# A nanobody against an XRE family regulator from Conexibacter

The target is an XRE family transcriptional regulator from Conexibacter, possibly a single domain of it: MFVSNGRTPPSPLARTIRQLRRDRELSQEALANAAGVHPKHLSEIERGNKDPRASTVARLADALGVSIGELYGQPGGDEPGASG

The starting binder is a 121-residue nanobody: QLQLVESGGGLVQAGGSMRLSCAASGTVYIARMGWHRQAPGKQRELVARIAPNTIEYDDSVKGRFTISRDNTKNTVYLQMNSLKVEDTAVYYCAAETIPRGRSPGGFLSYWGQGTQVTVSS

The site spans two stretches of the target, Arg24 to Ala34 and Ala58 to Ile68, each part helix and part loop. The binder's CDR3 loop lies mostly along the first, CDR2 meets the second, and CDR1 touches both. Numbering is sequential along each chain and follows no antibody scheme.

All structures and binding effects described here are computed rather than measured. Each round makes one mutation in the best design so far and is compared with that design.

## The CDR3 loop

What does G105A do to binding? It greatly enhances predicted binding and is carried forward. The binder's Gly105 only grazes target Ala30 and Asn33, and alanine grazes just Asn33, while binder Phe107 gains contact with target Ala63. These contacts hardly explain so large an effect. Alanine may help by limiting the flexibility of the loop.

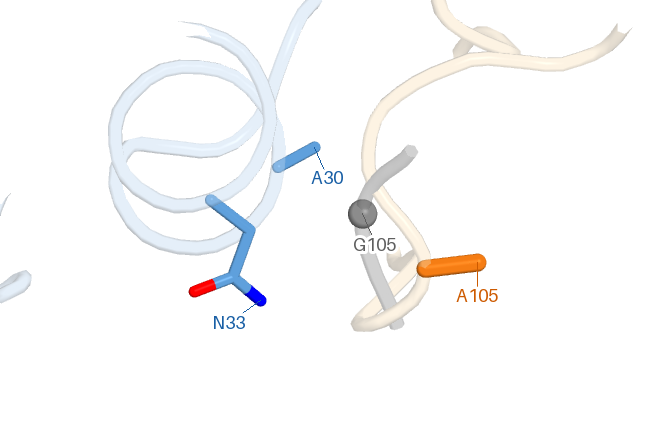
G105A near target Ala30 and Asn33, with the old residue in gray, the new one in orange and the target's residues in blue. Here and below, any dashes link polar atoms that lie close in one sampled model; only those that persist from model to model count as bonds in the text.

True or false: would I98V boost affinity for the target? True, predicted affinity goes up, and the mutation joins G105A. The binder's Ile98 sits against a hydrophobic patch of target Leu26, Ala30, Leu31, Ala34 and Ala63. Valine, one carbon smaller, keeps all but Leu31. Hydrogen bonds from the backbones of binder Gly101 and Pro104 to target Glu25 and Asn33 also disappear, so the gain may reflect an easier fit in a tight space.

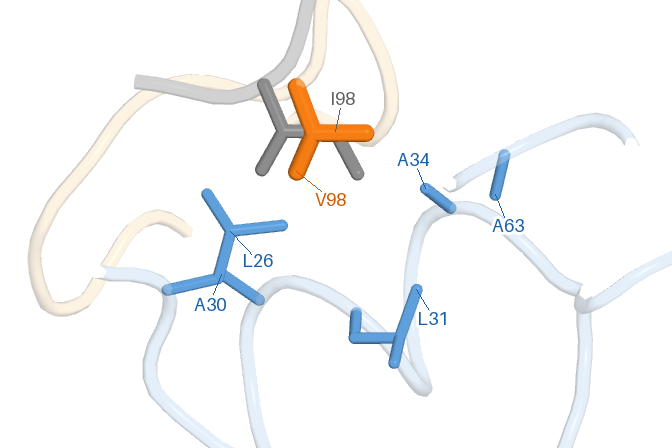
I98V beside target Leu26, Ala30, Leu31, Ala34 and Ala63.

Is the F107Y variant a stronger or weaker binder than the best design so far? Far weaker, by prediction, so phenylalanine stays. The binder's Phe107 rests on target Ala34. Tyrosine touches target Leu26, Ala34 and Ala63 and hydrogen-bonds to the Ala63 backbone, but the pose shifts and binder Arg100 no longer lies against target Glu25. Making room for the hydroxyl seems to cost more than the new bond returns.

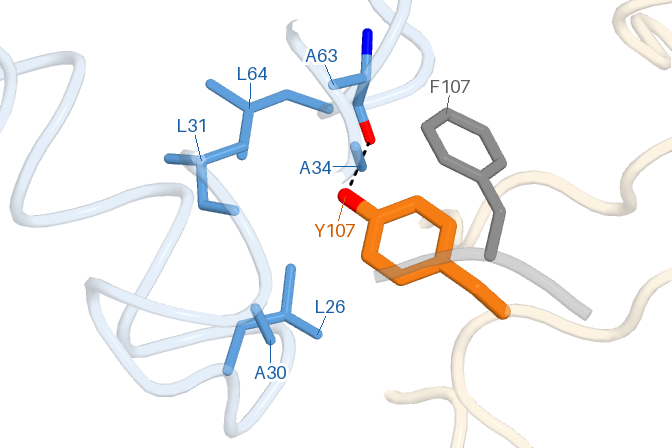
F107Y, with the old binder laid onto the new pose, near target Leu26, Ala34, Ala63 and Leu64.

How does G101S affect binding? It impairs modelled binding and is dropped. The binder's Gly101 brushes target Glu25 and Ser27, whereas serine makes no lasting contact. Glycine allows backbone shapes that other residues resist, and the loop may need one to approach the target.

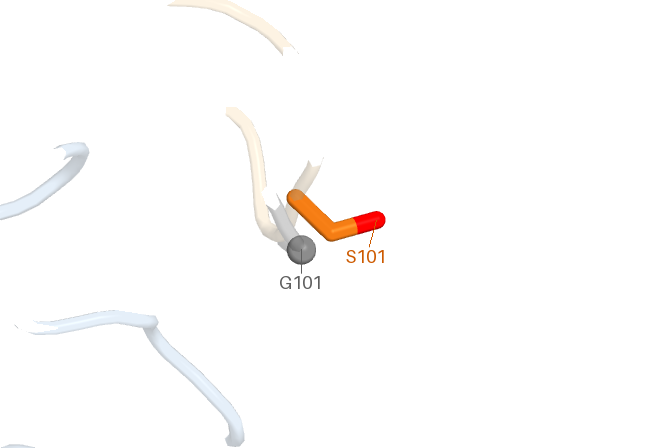
G101S, with no target residue close enough to be drawn.

Is it true that V98M would raise affinity? No, predicted affinity falls sharply, and valine stays. Like the binder's Val98, methionine meets target Leu26, Ala30 and Ala34, but it loses Ala63. A long, flexible side chain probably fits this patch less neatly than a compact one.

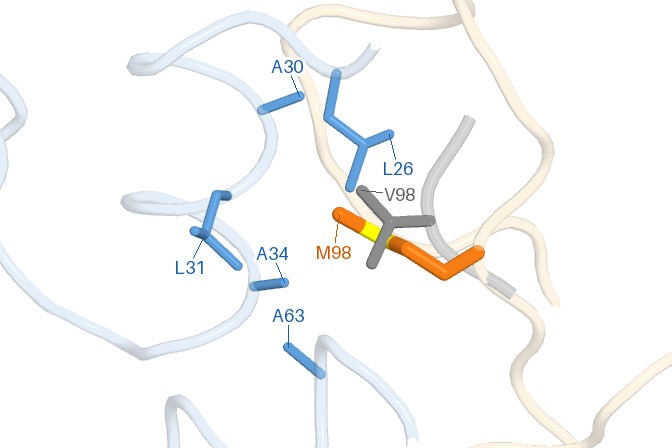
V98M among target Leu26, Ala30, Leu31, Ala34 and Ala63.

Does V98L make a stronger or weaker binder? A much weaker one in the prediction, and it is set aside. Leucine keeps target Leu26 and Ala34 and adds Leu31, but gives up Ala30 and Ala63. New backbone hydrogen bonds from binder Gly101 to target Glu25 and Ser27 do not compensate. Valine and isoleucine both branch at the beta carbon and both reach Ala63, which suggests that shape matters here as well as hydrophobicity.

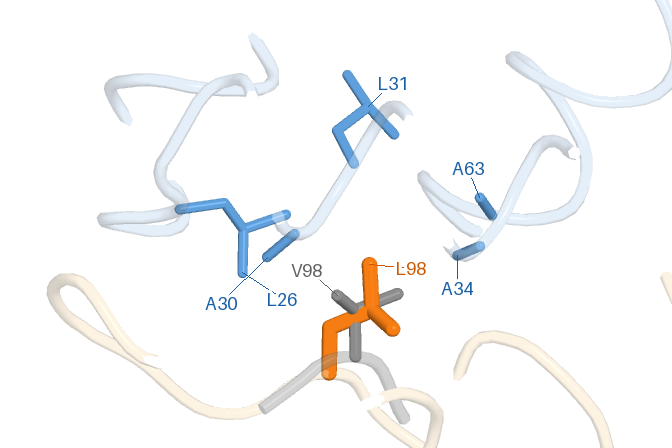
V98L among target Leu26, Ala30, Leu31, Ala34 and Ala63.

## Around target Arg24 and Glu25

What effect does V28R have on binding? It enhances predicted binding and is kept alongside I98V+G105A. In the binder's CDR1, Val28 has no stable contact with the target, while arginine hydrogen-bonds to the backbone of target Arg24. Binder Gly101 also regains its backbone bond with target Glu25. Arginine's reach plausibly helps, since it can donate a hydrogen bond to the backbone even of another positively charged residue.

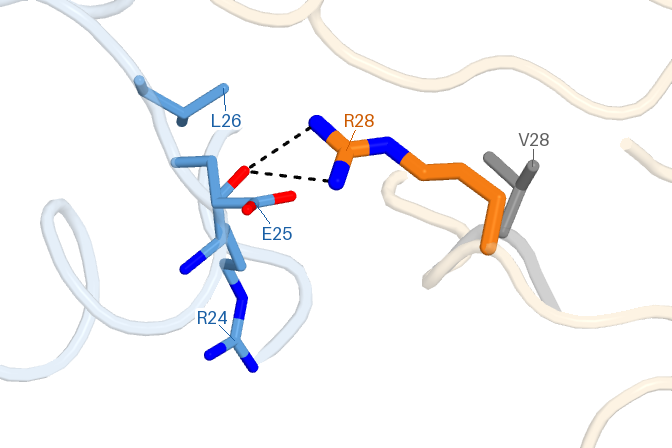
V28R beside target Arg24, Glu25 and Leu26.

True or false: would G101Y increase affinity? False, computed affinity goes down, so glycine remains. The backbone of binder Gly101 now hydrogen-bonds to target Glu25 and Ser27, and tyrosine holds neither. A new bond from the backbone of binder Ser103 to target Asn33 does not cover the loss. As with serine, adding a side chain appears to disturb a close backbone approach.

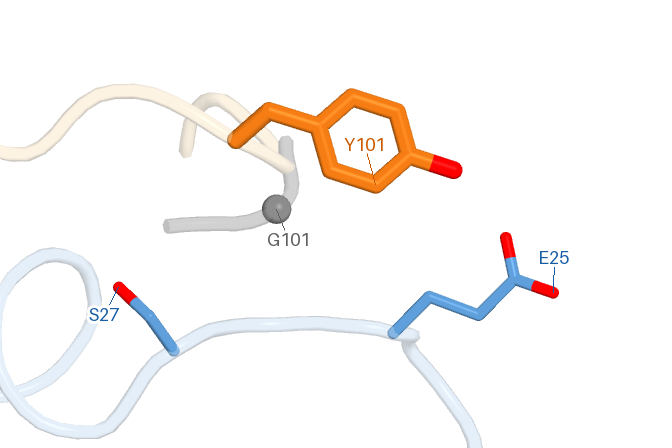
G101Y near target Glu25 and Ser27.

## CDR1 position 29 and CDR3 position 103

Is the Y29A variant stronger or weaker than the best design so far? It is predicted to be far weaker and is discarded. The binder's Tyr29 lies against target Arg24, Leu64 and Gly65 and hydrogen-bonds to the Ala63 backbone, bridging both stretches of the site. With alanine, the binder cannot be placed reliably. A methyl group is presumably too small to span that gap.

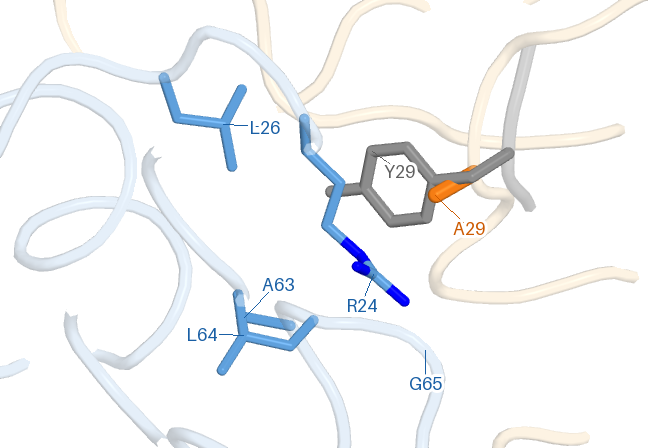
Y29A with target Arg24, Leu26, Ala63, Leu64 and Gly65.

What does S103G do to binding? It leaves predicted binding about unchanged, and serine is retained. The binder's Ser103 only skims target Ala30, and glycine has no consistent contact, so this CDR3 side chain seems to contribute little.

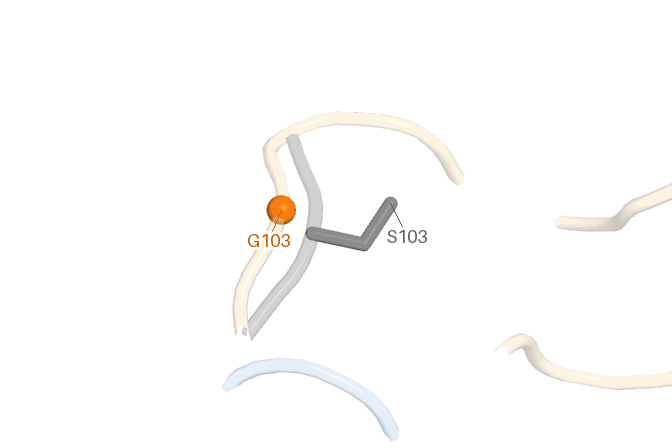
S103G, with the old binder laid onto the new pose and no target residue near enough to be drawn.

Is it true that Y29Q would boost affinity? No, expected affinity drops steeply, and tyrosine stays. Glutamine can form hydrogen bonds, but it has no ring to lay against target Arg24 and Leu64. That is a likely cause, although the modelled complex is too uncertain to show its contacts.

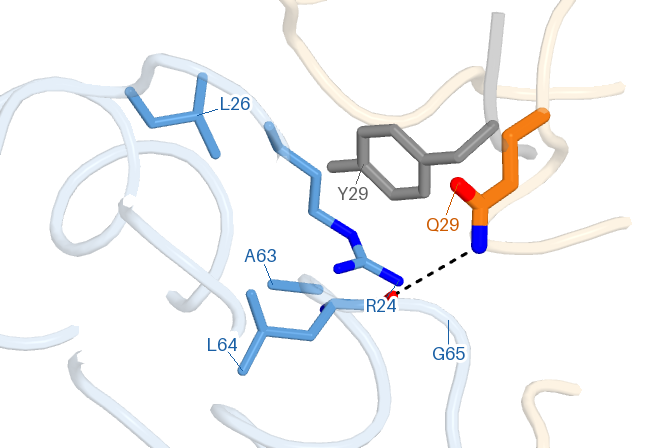
Y29Q with target Arg24, Leu26, Ala63, Leu64 and Gly65.

Does Y29T give a stronger or weaker binder? Much weaker, as modelled, so it is not kept. No dependable binding arrangement emerges. Threonine has a hydroxyl, as tyrosine does, but its short side chain probably cannot cover the surface between target Arg24 and Leu64.

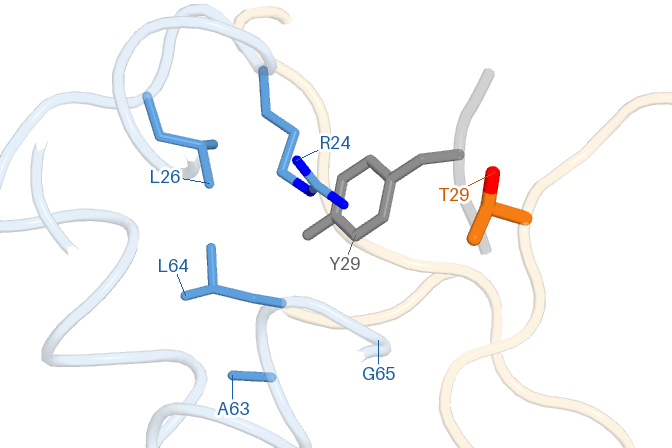
Y29T with target Arg24, Leu26, Ala63, Leu64 and Gly65.

How does Y29R change binding? It severely impairs predicted binding and is dropped. The binder's placement becomes uncertain, so any reason is an inference. Arginine offers length, but it would replace an aromatic ring with a positive charge beside the target's positive Arg24 and hydrophobic Leu64.

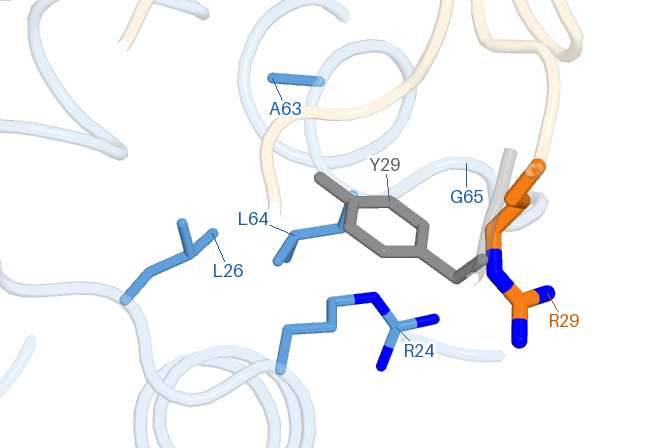
Y29R with target Arg24, Leu26, Ala63, Leu64 and Gly65.

True or false: would Y29W improve affinity? False, predicted affinity goes down, though less than with the nonaromatic replacements, and tyrosine remains. Tryptophan keeps target Arg24 and reaches Leu26, but loses Leu64, Gly65 and the bond to Ala63. Binder Arg28 also loses its bond to the target's Arg24 backbone. The larger ring system seems unable to settle where tyrosine does.

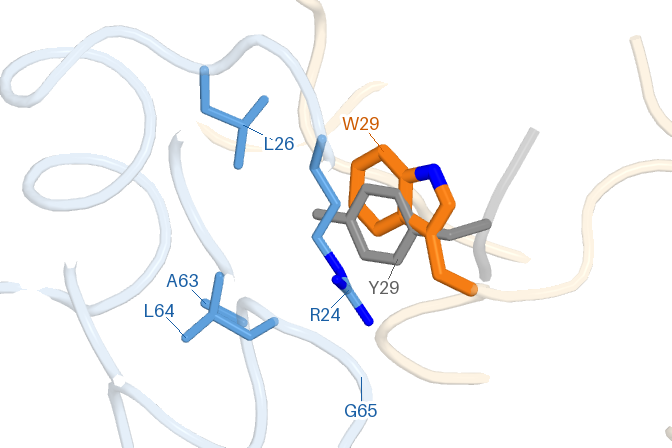
Y29W with target Arg24, Leu26, Ala63, Leu64 and Gly65.

Is the Y29F variant stronger or weaker than the best design so far? Neither, it is predicted to be about on par, and tyrosine is retained. Phenylalanine still rests on target Arg24 and Leu64. It loses the contact with Gly65 and the bond to Ala63, and binder Val98 also loses touch with target Ala63. The similar outcome suggests that the ring does most of the work and the hydroxyl is dispensable.

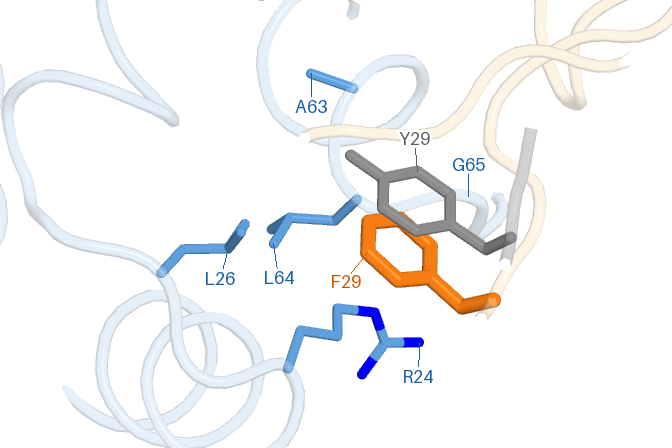
Y29F with target Arg24, Leu26, Ala63, Leu64 and Gly65.

What effect does Y29K have on binding? It greatly weakens computed binding and is discarded. The model gives no trustworthy placement from which to read contacts. Like arginine, lysine removes the ring and would bring a flexible, positive side chain near target Arg24, and either change could contribute.

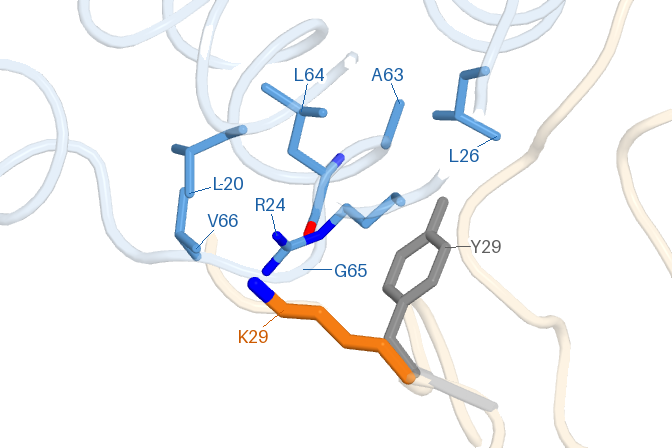
Y29K, laid onto the earlier design's pose, near target Leu20, Arg24, Leu26 and Ala63 to Val66.

## The whole interface

The best design overall carries V28R+I98V+G105A and is predicted to bind far better than the start, with a confidently modelled interface.

Its sequence is: QLQLVESGGGLVQAGGSMRLSCAASGTRYIARMGWHRQAPGKQRELVARIAPNTIEYDDSVKGRFTISRDNTKNTVYLQMNSLKVEDTAVYYCAAETVPRGRSPAGFLSYWGQGTQVTVSS

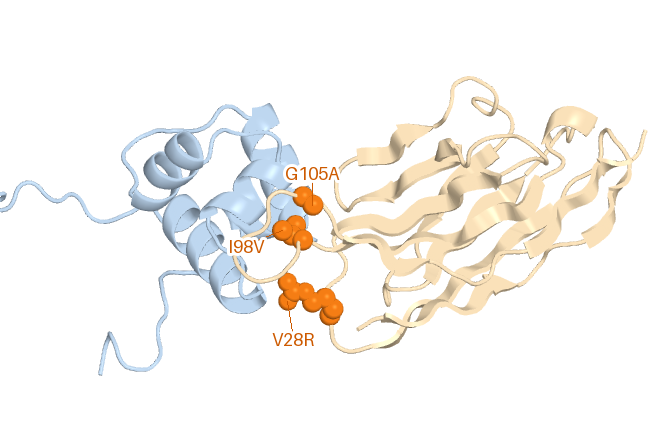
The final complex, with the target in pale blue, the binder in pale orange and the side chains changed by V28R+I98V+G105A as orange spheres.

The predictions favor closely fitted hydrophobic side chains at three binder positions. Position 29 suits tyrosine or phenylalanine against target Arg24 and Leu64. Position 98 suits a beta-branched residue, preferably valine, on target Leu26, Ala30, Ala34 and Ala63. Position 107 prefers phenylalanine to tyrosine.

Around this core, they favor the binder's Arg28 reaching the target backbone, Gly101 lying close to target Glu25 and Ser27, and alanine over glycine at 105, while 103 accepts serine or glycine. Binder Arg100 forms a salt bridge with target Glu25, and CDR2 residues Ala51 to Thr54 gather around target Asp62, with binder Asn53 also bonding to the backbones of target Val66 and Ile68. No round tests how much those contacts matter.

The predictions argue against small, nonaromatic polar or positively charged residues at binder position 29 and, less strongly, tryptophan. They also disfavor leucine or methionine at 98 and serine or tyrosine at 101. On this target, they favor preserving the fit of the core over adding hydrogen bonds that come at its expense.